The starting design is a 93-residue minibinder that lays its first two helices against part of a bacterial serine/threonine protein kinase.

Target: MSLAAGTRLGSYEVVALLGAGGMGEVYRAHDTRLGRQVAIKILPDPFALDPERLARFEREAHVLASLNHPNIAAIYGLEETDGVRALVLELVEGPTLADRIAEGAIPLAEALLAARQIADALGTAHEQGIIHRDLKPANIKLRPDGTVKTP

Starting design: MSERLKRLLEVAEEYIEALIERMGRRFKRYHDNGGTDPDDRKEYLELLIRVVDDFFELVRDLATNSDESADEIDELDDLRRRLTKRAKELFEN

Helix 1 of the binder runs along a target helix from Leu108 to Glu127, while helix 2 meets nonpolar residues including Ile118, Ile131, Leu135 and Pro137. The structures and changes in binding described here are all predictions, not measurements.

What happens with arginine in place of the binder's Leu5, phenylalanine in place of Arg26 and glutamate in place of Leu47? Leu5 grazes the target's Leu108, Arg26 hydrogen-bonds to the Gly129 backbone, and Leu47 rests on Ile131.

Prediction: The modelled interface holds level. Glu47 gains a salt bridge with the target's Arg133 and Arg5 rests on Leu108, but Phe26 loses the hydrogen bond, so the effects may cancel.

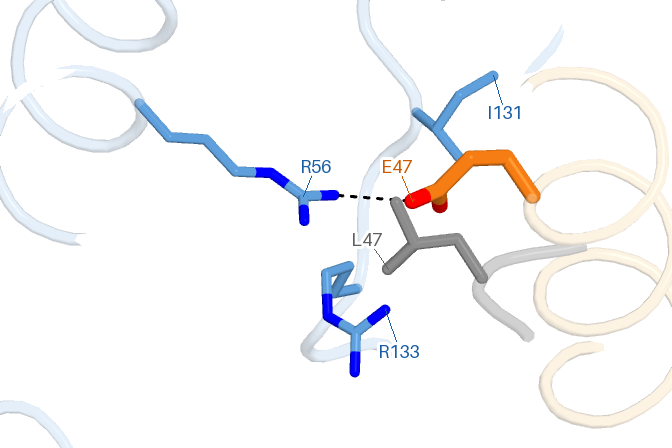
Glutamate in place of Leu47 near Arg56, Ile131 and Arg133, with the old side chain gray, the new one orange and target residues blue. The close-ups each come from a single predicted structure, whose polar contacts are dashed; the discussion ignores those that don't recur across predictions.

How does the binder fare with valine in place of both Arg4 and Leu8, and serine in place of Leu47? The first two touch the target's Leu108, Leu8 also meets Leu112, and Leu47 covers Ile131.

Prediction: Expected binding is about the same, though the pose shifts. Both valines miss Leu108, but the binder's Leu5 takes it up, perhaps compensating. Ser47 meets the target's His126.

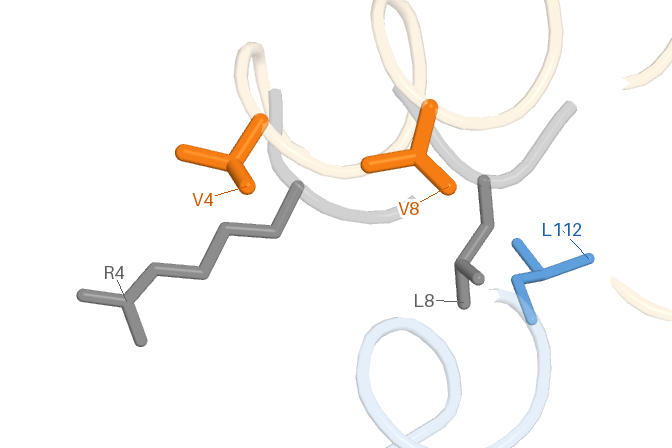
Valine in place of Arg4 and Leu8, with the target's Leu112 and the old binder overlaid on the new pose.

What about arginine in place of Leu47, which lies on the target's Ile131, and alanine in place of Asp61, which lies on Pro137?

Prediction: The modelled interface improves, and this variant becomes the working design. Arg47 keeps Ile131 and forms a salt bridge with the target's Glu60, despite nearby Arg56. Ala61 removes a charge beside nonpolar Pro137. Either replacement could be responsible.

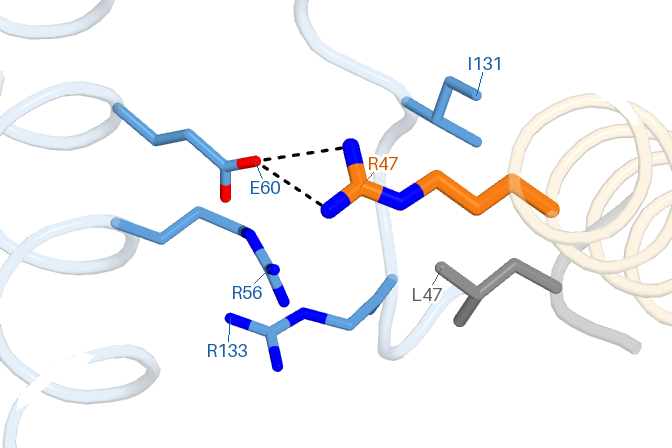
Arginine in place of Leu47, with the target's Arg56, Glu60, Ile131 and Arg133.

What follows from lysine in place of Val11 and tyrosine in place of Arg22? Val11 sits against the target's Ala115 and Arg116, and Arg22 pairs with Glu127.

Prediction: The variant is expected to be a far weaker binder, and it finds no reliable pose. A long, positive side chain beside Arg116 is a plausible cause, though Tyr22 may contribute.

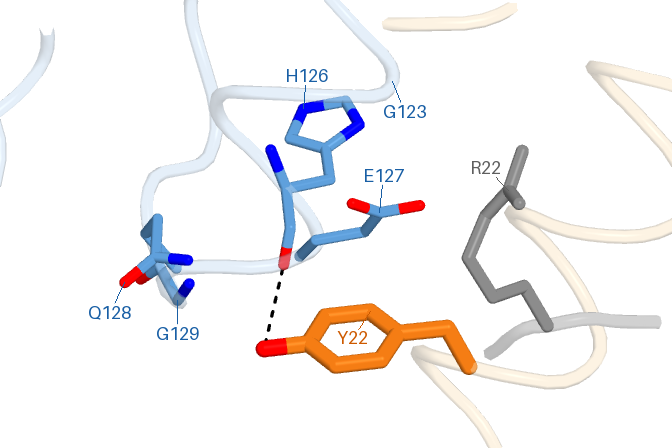
Tyrosine in place of Arg22, with the target's Gly123, His126, Glu127, Gln128 and Gly129.

Suppose we put tyrosine in place of Arg4, proline in place of Asn65 and lysine in place of Leu83? Arg4 now hydrogen-bonds to the target's Ile106 backbone, Asn65 brushes Ala105, and Leu83, in helix 3, has no lasting target contact.

Prediction: The modelled interface deteriorates. Tyr4 keeps the bond and lies against Ile106 and Leu108, and Pro65 meets Ile101, Gly104 and Ala105, although the binder's Leu62 leaves Ala115. The contacts offer little explanation; Lys83 may disturb the binder's own fold.

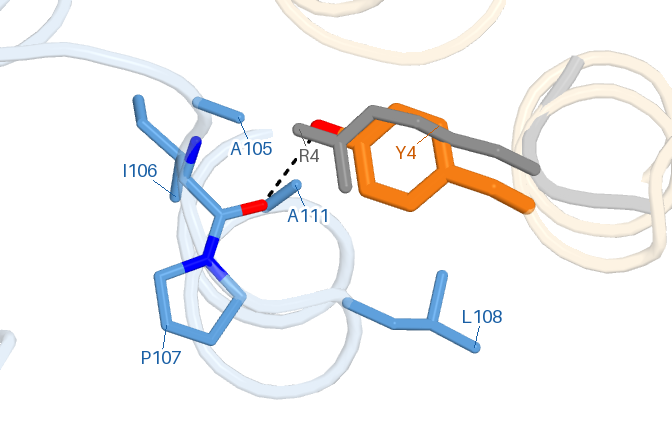
Tyrosine in place of Arg4, beside target residues Ala105 to Leu108 and Ala111.

What comes of glutamine in place of Tyr15 and leucine in place of Arg47? Tyr15 covers the target's Ala119 and Leu122, while Arg47 reaches Glu60 and Ile131.

Prediction: A weaker binder is expected. Gln15 trades Leu122 for Arg116, and Leu47 keeps Ile131 but cannot pair with Glu60. Either loss may matter.

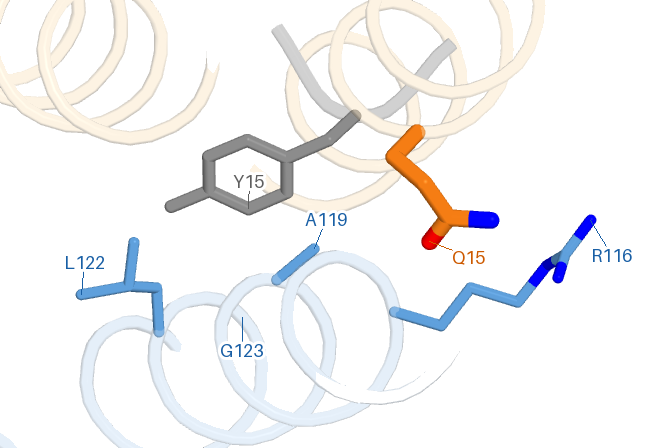
Glutamine in place of Tyr15, with the target's Arg116, Ala119, Leu122 and Gly123.

How about isoleucine in place of Leu19, which touches the target's His126, and methionine in place of Glu43, which now has no stable partner on the target?

Prediction: The modelled interface is essentially unchanged. Ile19 only skims Leu122 and Met43 only skims Arg56, suggesting that neither position carries much load.

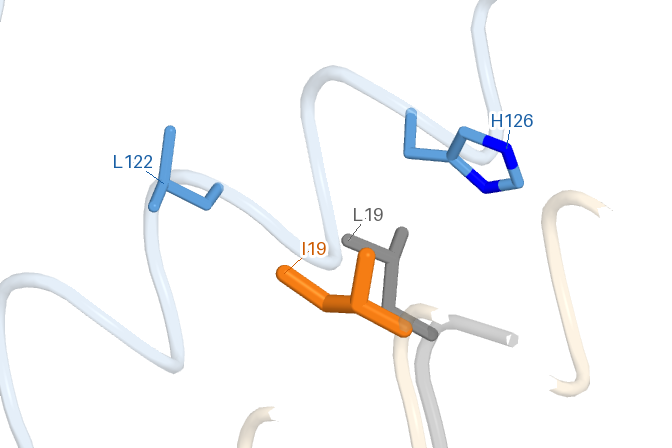
Isoleucine in place of Leu19, near the target's Leu122 and His126.

What is the effect of lysine in place of Arg7 and isoleucine in place of both Arg47 and Asp54? Arg7 lies across the target's Leu108 and Leu112, Arg47 meets Glu60 and Ile131, and Asp54 touches Leu135.

Prediction: The modelled interface deteriorates sharply, leaving no trustworthy pose. Isoleucine cannot pair with Glu60, but the damage cannot be assigned to one replacement.

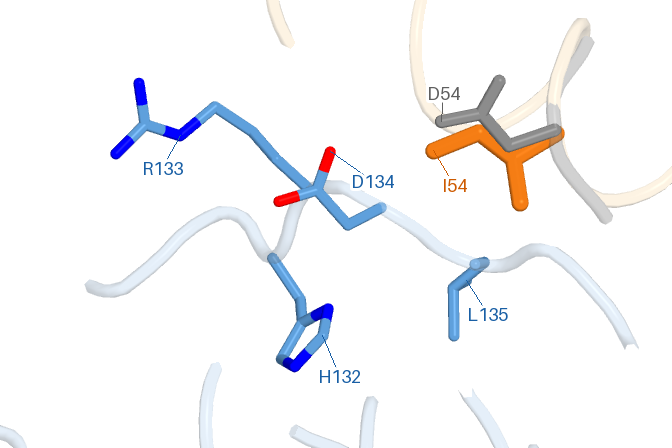
Isoleucine in place of Asp54, overlaid on the earlier pose beside target residues His132 to Leu135.

What does phenylalanine do in place of both Leu8 and Leu48? Leu8 contacts the target's Ala111 and Leu112, and Leu48 grazes Ile131.

Prediction: This variant is expected to be a weaker binder. Phe8 adds Leu108 and Phe48 still only grazes Ile131, while the binder's Val11 loses Arg116. The rings may be too bulky for the helices to settle closely.

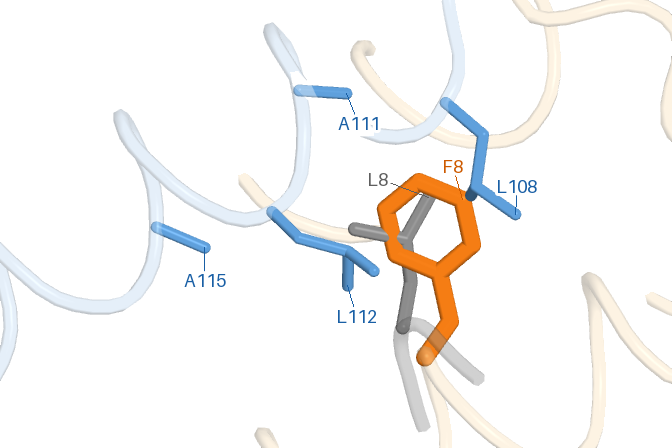
Phenylalanine in place of Leu8, with the target's Leu108, Ala111, Leu112 and Ala115.

What if we put glutamate in place of Arg22, the partner of the target's Glu127, and phenylalanine in place of Leu58, which sits among Ile118, Pro137 and Ile140?

Prediction: Modelled binding hardly moves. Glu22 loses touch with the target, while Phe58 exchanges Pro137 for Leu97 and Ala115. Either the salt bridge is dispensable or the ring makes up for it.

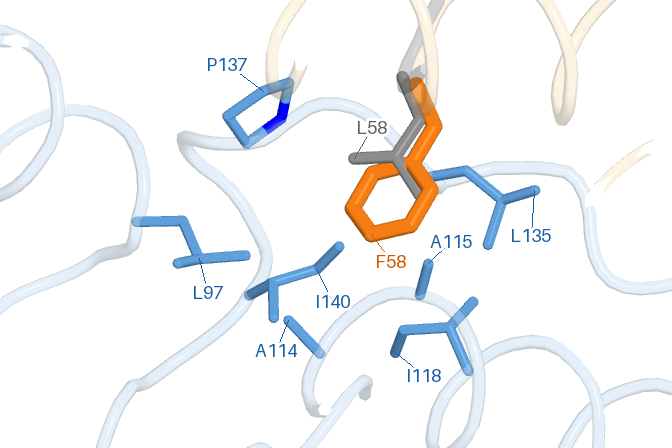
Phenylalanine in place of Leu58, among target residues including Leu97, Ala115, Ile118, Pro137 and Ile140.

Where do tyrosine in place of Arg4, serine in place of Arg22 and leucine in place of Ala61 lead? Arg4 bonds to the target's Ile106 backbone, Arg22 pairs with Glu127, and Ala61 brushes Ile101 and Pro137.

Prediction: The modelled interface deteriorates. Tyr4 keeps the bond and adds Leu108, Ser22 hydrogen-bonds to His126, and Leu61 presses on Pro137. The binder's Leu62 leaves Leu97 and Ala115 for Ile101, possibly displaced by its larger neighbour.

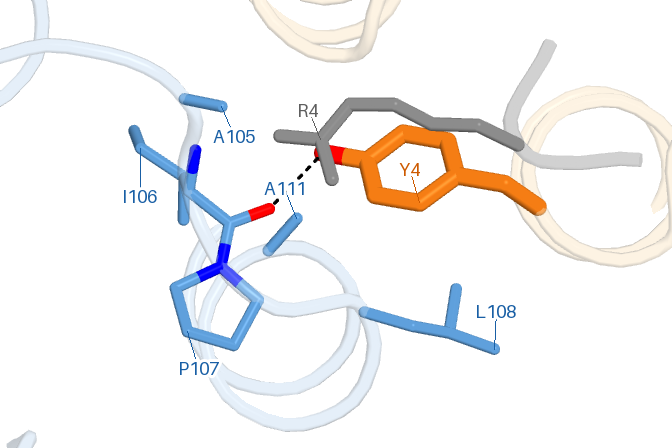
Tyrosine in place of Arg4, with the target's Ala105, Ile106, Pro107, Leu108 and Ala111.

What results from valine in place of Arg4, bonded to the target's Ile106 backbone, and tyrosine in place of Leu48, at the edge of Ile131?

Prediction: The binder is expected to be weaker. Val4 touches Leu108 but loses the hydrogen bond, and Tyr48 gains nothing. Valine at position 4 was tolerated earlier, whereas both variants with a ring at 48 decline, so suspicion falls on the ring.

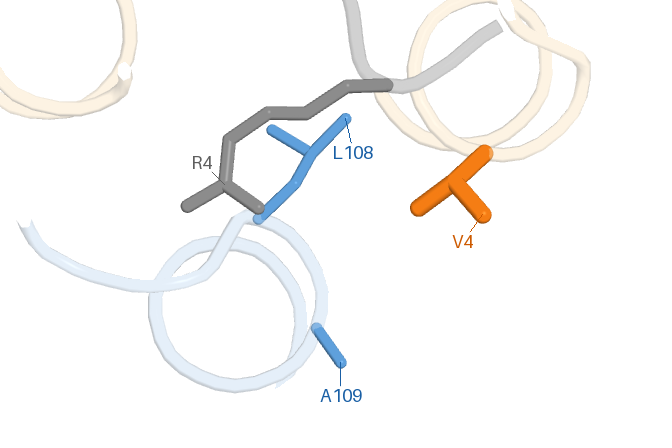
Valine in place of Arg4 near Leu108 and Ala109, with the old binder overlaid on the new pose.

What happens with isoleucine in place of both Leu48 and Leu58, and proline in place of Asn65? Leu48 skims the target's Ile131, Leu58 meets Ile118, Pro137 and Ile140, and Asn65 skims Ala105.

Prediction: A stronger binder is expected, and it becomes the working design. Ile58 adds Leu135 and Lys136, Pro65 settles on Ala105, and the binder's Phe55 reaches Ile118, while Ile48 stays peripheral. A closer nonpolar fit along helix 2 is the likely shared effect.

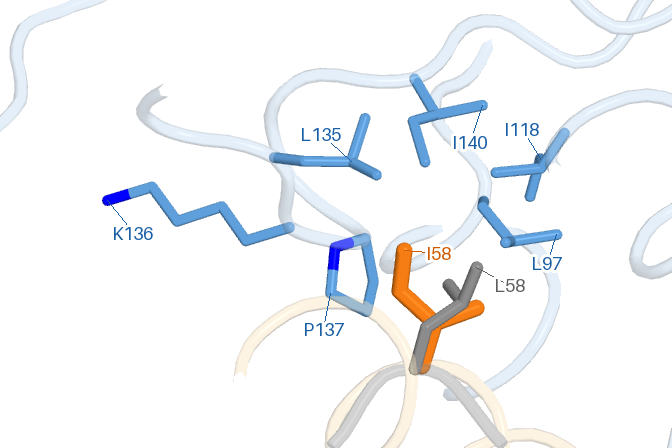
Isoleucine in place of Leu58, with the target's Leu97, Ile118, Leu135, Lys136, Pro137 and Ile140.

How do isoleucine in place of Leu19, leucine in place of Val51 and valine in place of Ile58 fare? Leu19 touches the target's His126, Val51 meets Ile131 and His132, and Ile58 spans the patch from Ile118 to Pro137 and Ile140.

Prediction: The modelled interface stays comparable. Leu51 gains Leu122, Val58 loses Ile118, and Ile19 eases off His126. These sites appear to tolerate modest changes in nonpolar shape.

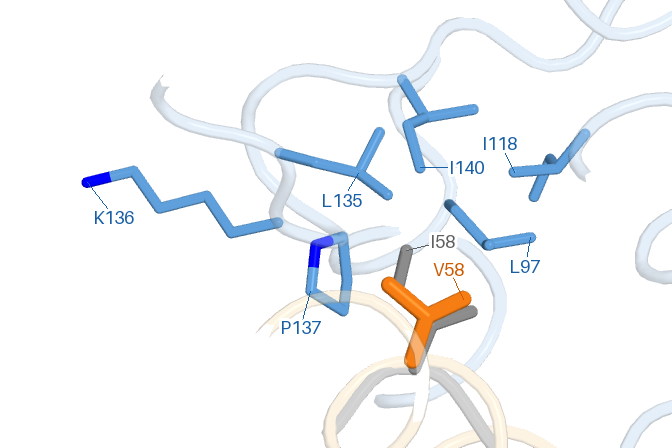
Valine in place of Ile58, with the target's Leu97, Ile118, Leu135, Lys136, Pro137 and Ile140.

What about tyrosine in place of Arg4, which bonds to the target's Ile106 backbone, and glutamate in place of Tyr15, which now rests on Ala119?

Prediction: The modelled interface improves, giving a new working design. Tyr4 keeps the bond and covers Ile106 and Leu108, while Glu15 retains Ala119 and forms a salt bridge with Arg116. Tyr4 and neutral Gln15 each appeared in weaker variants, so the charge pairing is an attractive explanation, though it is not tested alone.

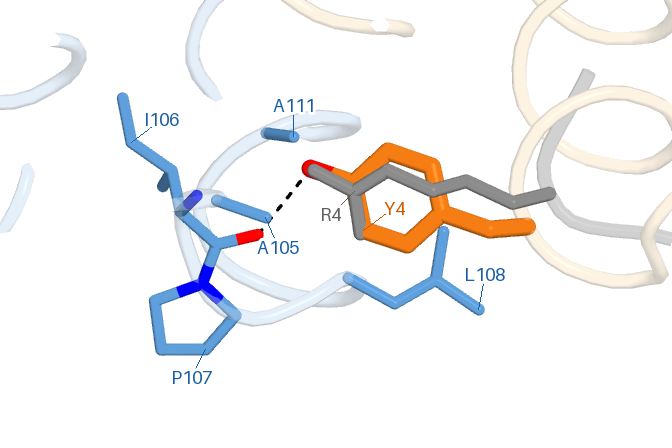
Tyrosine in place of Arg4, next to target residues Ala105 to Leu108 and Ala111.

What comes of serine in place of Met1 and aspartate in place of Ser66, two loop residues with no persistent target contact?

Prediction: Expected binding stays much as it was. Neither new residue engages the target, which probably explains the indifference.

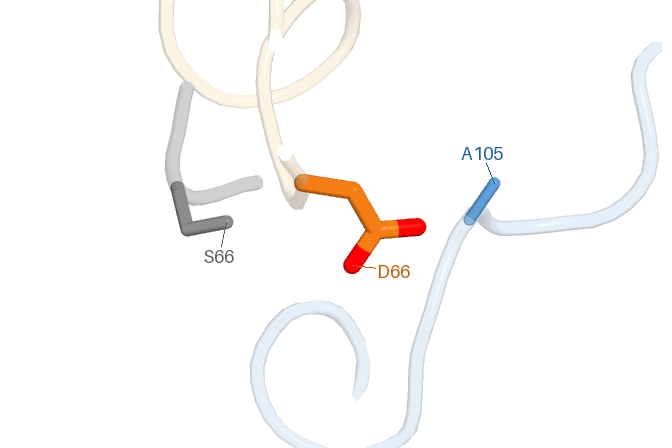
Aspartate in place of Ser66, with the target's Ala105.

What follows from alanine in place of Met23, arginine in place of Tyr30 and glycine in place of Asp32? Met23 leans on the target's His126, while the others have no regular contact.

Prediction: The variant is expected to be a stronger binder and is carried forward. Ala23 barely reaches His126, and the binder's Ile48 and Val51 now meet it, perhaps using the vacated room. Arg30 and Gly32 stay off the target but could influence the fold.

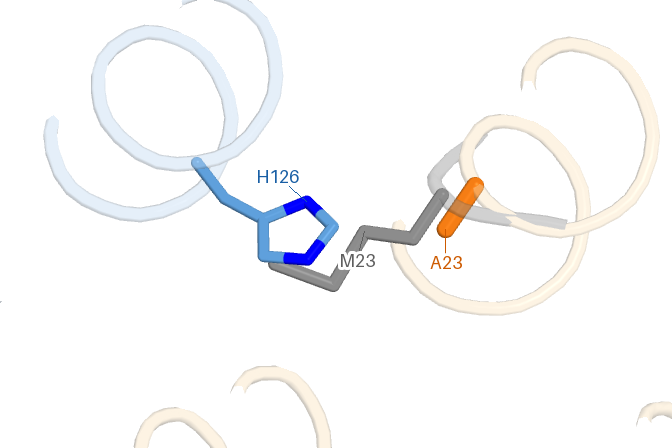
Alanine in place of Met23, beside the target's His126.

What is the effect of arginine in place of both Ala18 and Glu43, and threonine in place of Asp54? The first two lack steady target contacts, and Asp54 brushes the target's His132.

Prediction: The modelled interface neither improves nor deteriorates appreciably. Thr54 meets Leu135, perhaps offsetting repulsion between Arg18 and the target's Arg116. Arg43 remains unengaged.

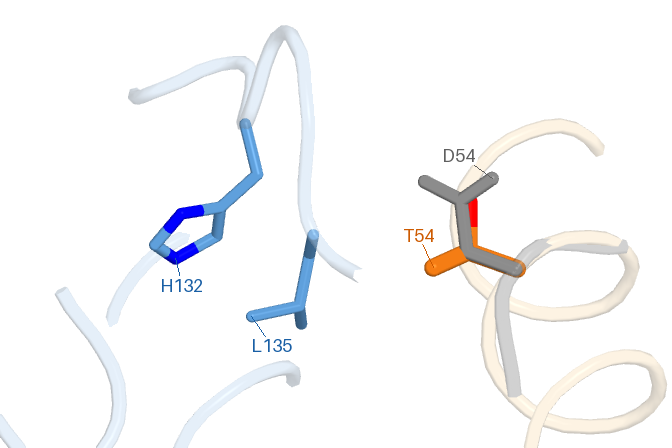
Threonine in place of Asp54, with the target's His132 and Leu135.

The best design overall carries Tyr4, Glu15, Ala23, Arg30, Gly32, Arg47, Ile48, Ile58, Ala61 and Pro65. It has a confidently modelled interface and is expected to be a far stronger binder than the starting design.

Final design: MSEYLKRLLEVAEEEIEALIERAGRRFKRRHGNGGTDPDDRKEYLERIIRVVDDFFEIVRALATPSDESADEIDELDDLRRRLTKRAKELFEN

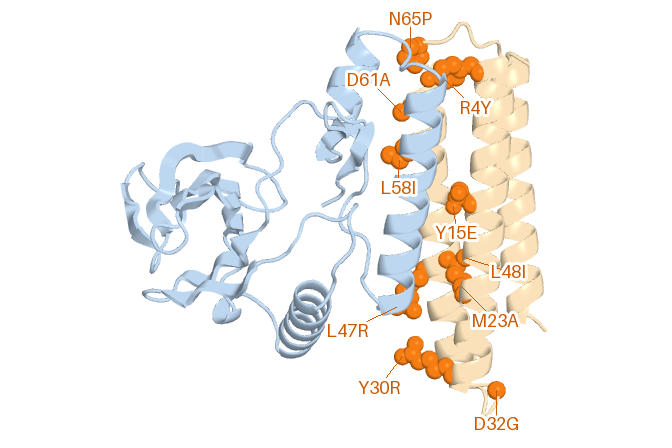
The final complex, with the target pale blue, the binder pale orange and side chains that differ from the start as orange spheres.

For this target, the predictions favor a nonpolar core with well-matched charges alongside. On binder helix 1, Tyr4 supplies a hydrogen bond to the target's Ile106 backbone, and Arg7, Leu8 and Val11 cover the Leu108 and Leu112 region. Acidic side chains at 14 and 15 pair with Arg116, while Arg22 pairs with Glu127 but seems less essential. A small residue at 23 appears to let the binder's Tyr44, Ile48 and Val51 gather around His126.

Further along, the predictions favor nonpolar side chains: the binder's Phe55 over the target's Ala115, Ile118, Ala119 and Leu122, Ile58 by Pro137 and Ile140, Leu62 on Leu97, and Pro65 by Ile101 and Ala105. Arg47 accompanies a gain, although its Glu60 bridge is absent from the final model. The choices to avoid, each seen only alongside other replacements, are lysine at 11 or 83, rings at 8 or 48, leucine at 61, and exchanging Arg47 for leucine or isoleucine.